# Side-chain swaps in a minibinder against a bacterial cytoplasmic protein

A loop aspartate, gripped by arginines from neighbouring helices of the starting binder, is the most distinctive residue of this site. It belongs to a bacterial cytoplasmic protein, possibly represented here by a single domain.

Target sequence: MSVFDLSEDHPLRLAHKKSSNHRADIERSQRCGCFFCKKTFGPDQIVDWVDEDSTALCPECGIDSVIGDASDVQITKAFLEEMHTAWFAVS

Starting 66-residue minibinder: MSRKRRREIIRKRIREFAGEDGDMPNAVARFLVAHGVSPEDALEVMRRSKNFDEFLVEMLRWLRAQ

All structures and effects come from computational prediction, with nothing measured in the laboratory. Each mutant is compared with the baseline, the best design so far, and its swaps are kept only where stated.

## R64->Q

Binder R64, in helix 4, rests against target S91 and hydrogen-bonds to its backbone. The mutant comes out far behind in the prediction. No reliable complex emerges, perhaps because glutamine lacks the reach and charge to hold the end of the target chain.

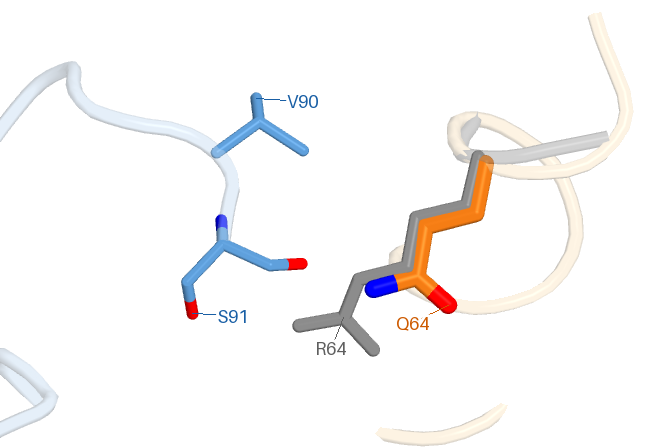
R64->Q overlaid on the baseline pose, with the old side chain gray, the new one orange, and target V90 and S91 blue. Dashes in these pictures mark polar contacts in a single prediction; some don't hold up in repeat predictions, and the text doesn't count them.

## E8->D + R30->E

In helix 1, binder E8 lies near the like-charged target D51. In helix 2, R30 forms a salt bridge with target D64, hydrogen-bonds to H16 and touches F88. This mutant is expected to be a much weaker binder. Its placement is uncertain; repulsion between E30 and target D64 is plausible, but neither swap is isolated.

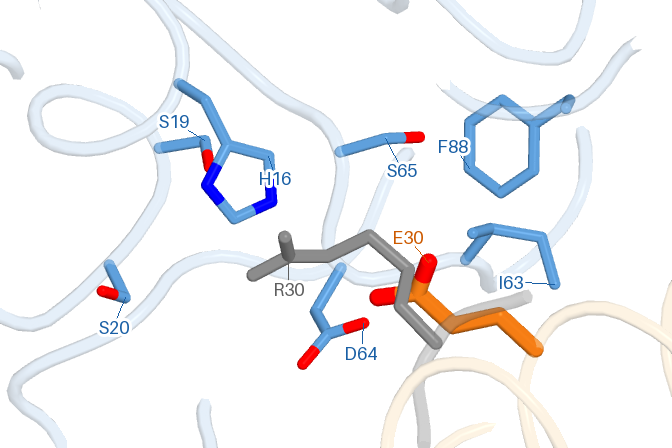
R30->E among target H16, S19, S20, D64 and F88.

## M24->W

Binder M24, in helix 2, leans on target F4. The swap is predicted to be very harmful. The binder finds no clear position, suggesting that a rigid indole cannot fit where flexible methionine does.

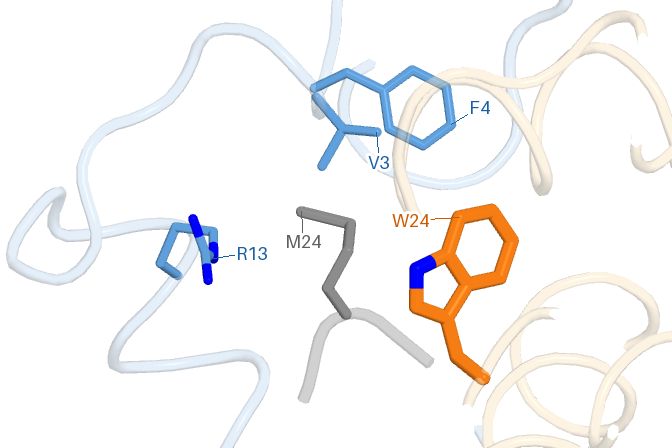
M24->W on the baseline pose, beside target V3, F4 and R13.

## H35->L + R64->E

Binder H35, in helix 2, hydrogen-bonds to the backbone of target F88 and touches V90, while binder R64 holds target S91. The pair falls far behind in the prediction. No dependable pose results, possibly because neither replacement can donate a side-chain hydrogen bond.

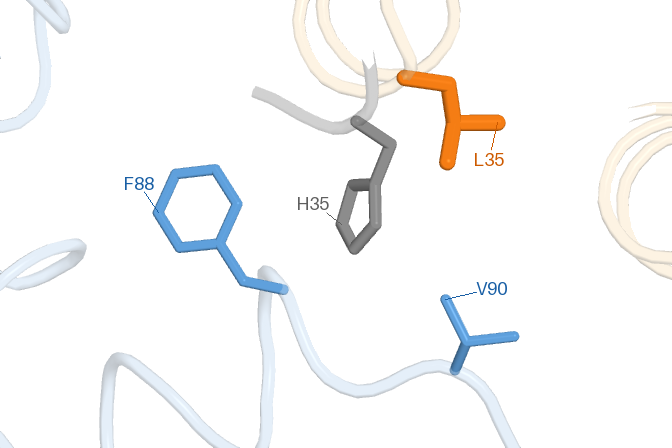
H35->L on the baseline pose, near target F88 and V90.

## R3->L

From helix 1, binder R3 hydrogen-bonds to the backbone of target C61 and lies along G62 and I63. A much weaker binder is expected with leucine. The complex is poorly defined, which suggests that nonpolar contact cannot replace arginine's polar hold on this loop.

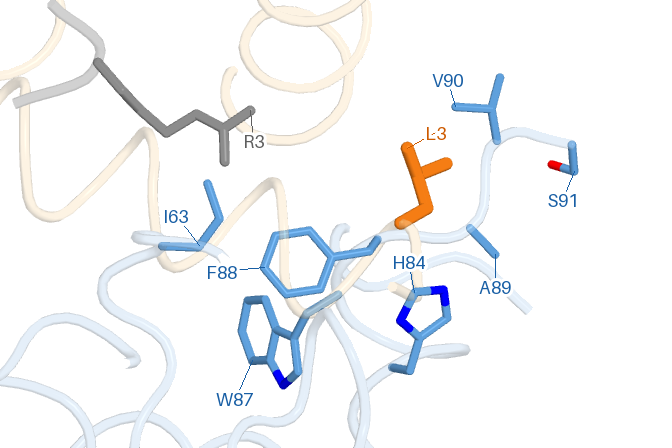
R3->L on the baseline pose, with target residues including I63, W87 and F88.

## R15->N + D23->Q

Binder R15, in helix 1, has no lasting target contact, whereas D23, in helix 2, pairs with target R13 and touches K17. Together the swaps are predicted to be strongly harmful. No convincing complex forms; losing the charge opposite R13 may matter, though R15->N could contribute.

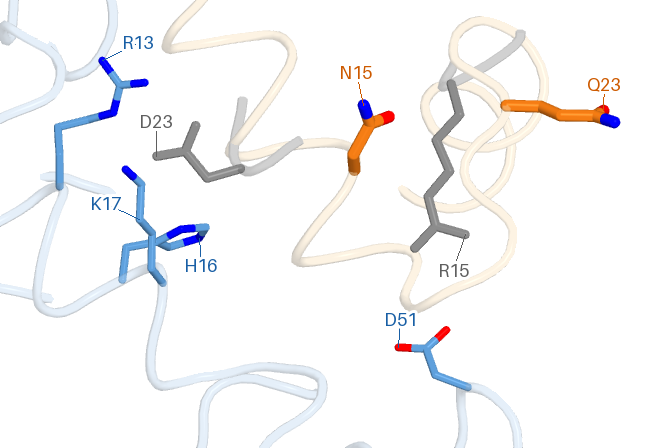
D23->Q and R15->N on the baseline pose, with target R13, K17 and D51.

## R7->P

Binder R7, in helix 1, makes a salt bridge with target D64. Proline puts the mutant far behind in the prediction. Its binding mode is unresolved, plausibly because proline disrupts the helix as well as removing the charge.

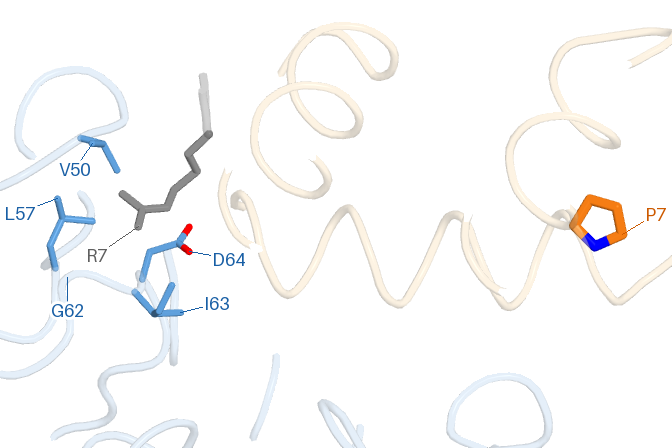
R7->P on the baseline pose, near target V50, L57 and D64.

## R7->Y + A27->I

Binder R7 pairs with target D64, and binder A27, in helix 2, nestles against target H16 and W87. The result is expected to be a far weaker binder. Y7 hydrogen-bonds to target D64 and touches V50, I27 additionally reaches target F4, and binder N26 bonds to target S20. These gains apparently fail to offset the lost salt bridge, possible crowding at position 27, or both.

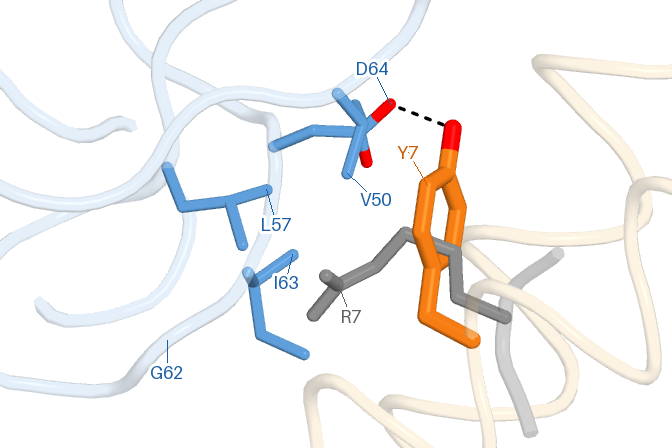
R7->Y in the double mutant, with target V50, L57 and D64.

## R7->Y

Here binder R7, the partner of target D64, is replaced alone. The mutant comes out behind in the prediction. Y7 touches target L57 and hydrogen-bonds to D64, probably a poor substitute for a charge pair. The milder setback implies that A27->I adds its own cost in the preceding mutant.

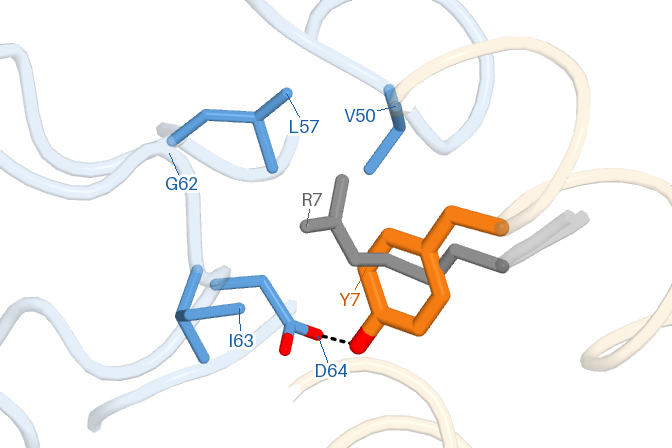
R7->Y alone, with target V50, L57 and D64.

## E8->F

Binder E8 sits close to target D51, acid facing acid. Phenylalanine is predicted to be severely harmful. The binder cannot be placed reliably, and the contacts do not explain why, since removing a repulsion would ordinarily help.

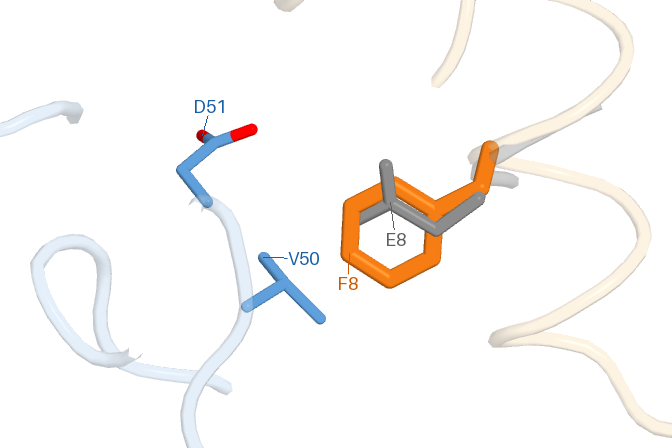
E8->F on the baseline pose, beside target V50 and D51.

## R3->P + L56->V

Binder R3 holds the target loop from C61 to I63, and binder L56, in helix 4, touches target F4. The combination lands far behind in the prediction. No settled pose remains. Losing the hydrogen bond to C61 would fit the R3->L result, although the two swaps are not separated here.

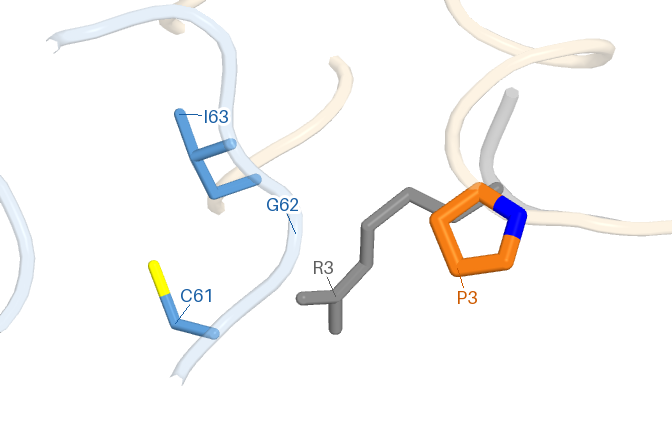
R3->P on the baseline pose, with target C61, G62 and I63.

## E8->R + H35->L

Binder E8 neighbours target D51, while binder H35 bonds to the backbone of target F88. This mutant is expected to be a much weaker binder. Although arginine could complement D51, no trustworthy complex appears. Both mutants containing H35->L fare badly, hinting at a need for histidine, but so does every mutant that replaces E8.

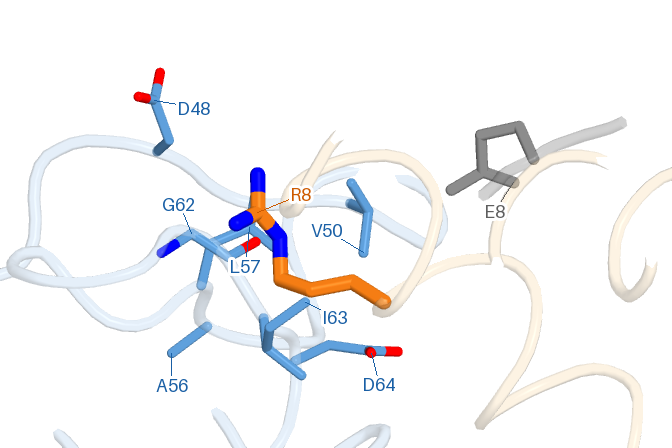
E8->R on the baseline pose, with target D48, V50, L57 and D64.

## R7->Y + L56->V

Binder R7 and L56 contact target D64 and F4, respectively. The pair is predicted to be harmful. Y7 again hydrogen-bonds to D64, and V56 still reaches F4. The setback resembles that of R7->Y alone, suggesting that valine costs little.

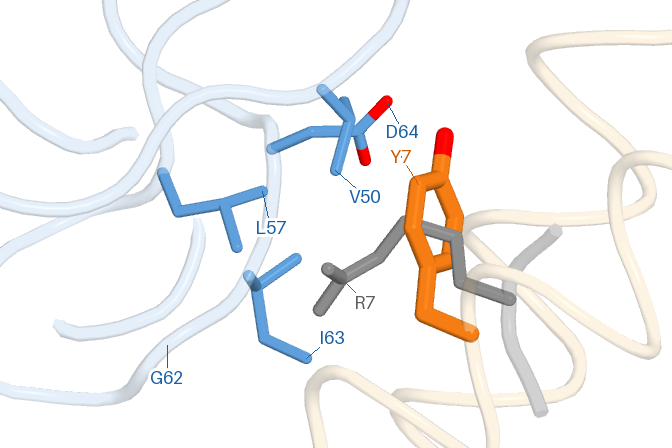
R7->Y in the mutant with L56->V, near target V50, L57 and D64.

## L60->R

Binder L60, in helix 4, only grazes target F4. The mutant comes out ahead in the prediction and becomes the baseline. R60 hydrogen-bonds to the backbone of target V90 and S91, so a long donor side chain seems to suit the target's tail. Elsewhere, binder K4 gains a salt bridge with target D48, and binder N26 and R30 bond to target S20.

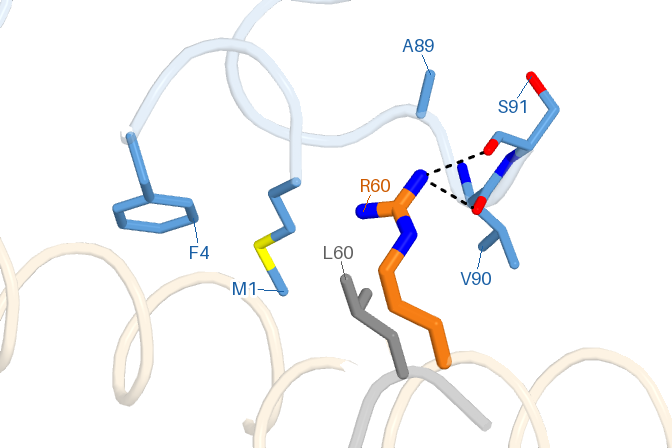
L60->R with target F4, A89, V90 and S91.

## R7->L + R11->K

In this baseline, binder R7 touches target V50 and pairs with D51 and D64; binder R11, a turn further along helix 1, also pairs with D51. A stronger binder is expected, and both swaps are carried forward.

L7 rests against target D64, K11 bridges D51 and D64, and binder R15 gains a salt bridge with D51. The close approach of binder E8 to D51 disappears. Lysine may take over the charge pairing that the tyrosine mutants lose, though neither swap can be credited alone.

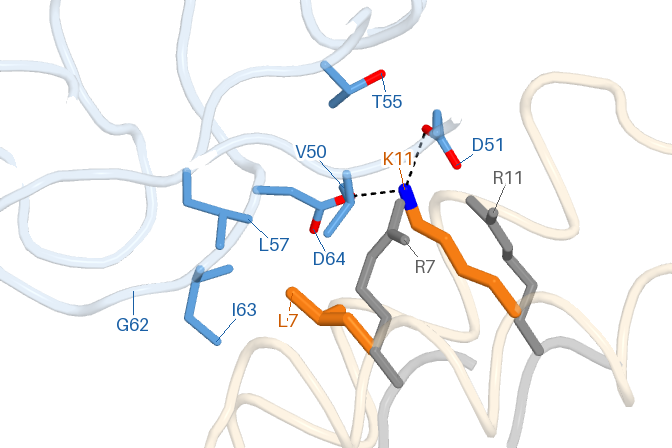
R7->L and R11->K with target V50, D51, L57 and D64.

## F31->Y

Binder F31, in helix 2, lies against target F88 and V90. The swap is predicted to be harmless but offers no gain, so F31 stays. Y31 keeps the F88 contact while losing V90, suggesting that the ring against F88 is what matters.

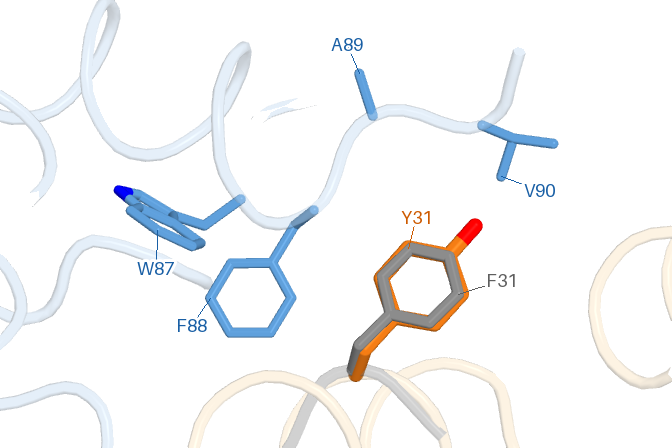
F31->Y beside target W87, F88 and V90.

## L7->Y + R30->S

Binder L7 touches target D64. Binder R30 pairs with that aspartate, bonds to its backbone and to target H16, S19 and S20, and leans on F88. The mutant finishes far behind in the prediction. Y7 and S30 both hydrogen-bond to D64, but the wider network vanishes, as does the salt bridge from binder K4 to target D48. Short, neutral serine probably cannot replace arginine, though tyrosine may share the cost.

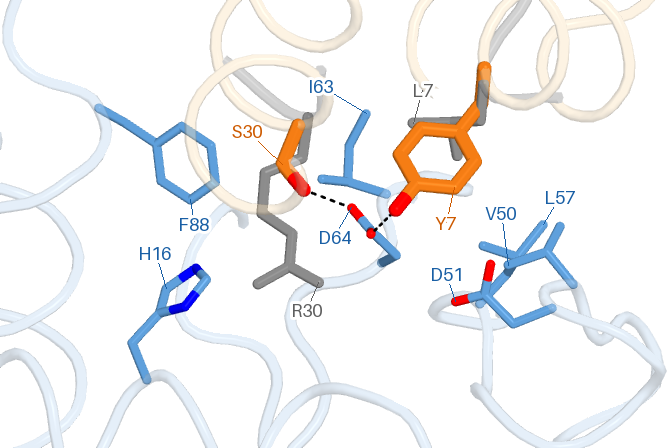
R30->S and L7->Y with target H16, V50, D64 and F88.

## V28->G + L63->V

Binder V28, in helix 2, touches target F4, whereas L63, in helix 4, makes no persistent target contact. The swaps are predicted to be helpful, and both enter the baseline.

G28 gives up F4, but binder M59 and R60 now reach it, and binder V63 and R64 meet target V90. Binder K4 loses its backbone hydrogen bond to target W49. Smaller side chains may let helix 4 settle closer to the target, although each swap's share is unknown.

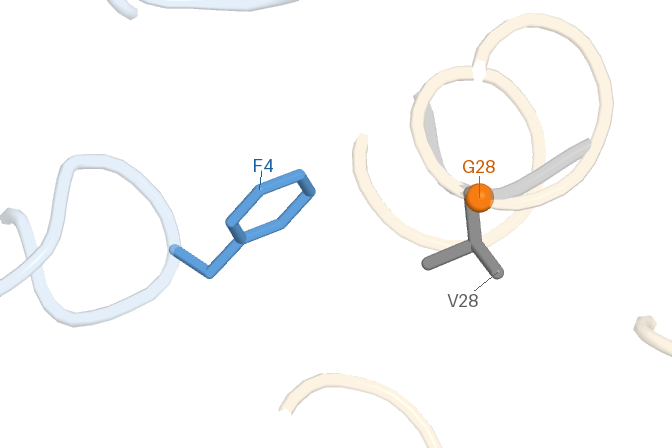
V28->G beside target F4.

## R7->L + R11->K + V28->G + L60->R + L63->V

The best design combines these swaps. It has a confidently modelled interface and comes out far ahead of the start in the prediction.

Final sequence: MSRKRRLEIIKKRIREFAGEDGDMPNAGARFLVAHGVSPEDALEVMRRSKNFDEFLVEMRRWVRAQ

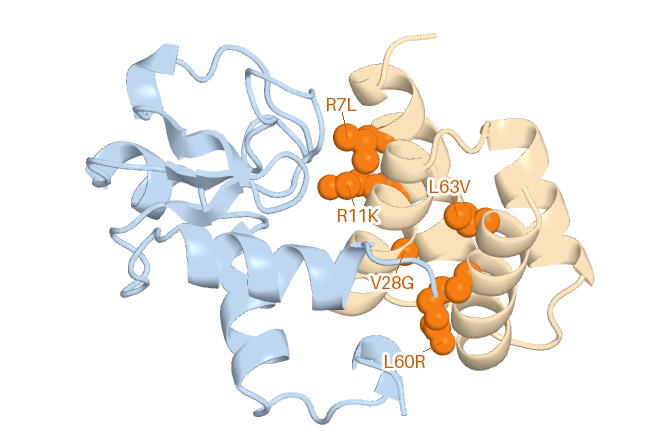
The final complex, with the target pale blue, the binder pale orange and side chains that differ from the start as orange spheres.

## What the target wants

In helix 1, the predictions favor positive charge facing the target's acidic loops: binder K4 opposite D48, K11 between D51 and D64, and R15 opposite D51. Leucine suits position 7 when accompanied by K11, and binder R3 holds the backbone of target C61.

In helix 2, they favor arginine at 30 to link target D64 with H16, S19 and S20, and they retain aspartate at 23 opposite target R13. The target's F4, W87 and F88 are met by flexible methionine at 24, small alanine at 27, an aromatic ring at 31 and hydrogen-bonding histidine at 35.

In helix 4, they favor arginines at 60 and 64, with valine at 63 accompanied by glycine at 28 in helix 2. In the final model, these arginines lie against target F4 and V90 rather than bonding to the tail's backbone.

The predictions disfavor proline or tyrosine at binder position 7, leucine at 3, phenylalanine at 8, tryptophan at 24, glutamine at 64 and probably added bulk at 27. Replacing D23, R30 or H35 also looks costly, although that evidence comes only from paired swaps.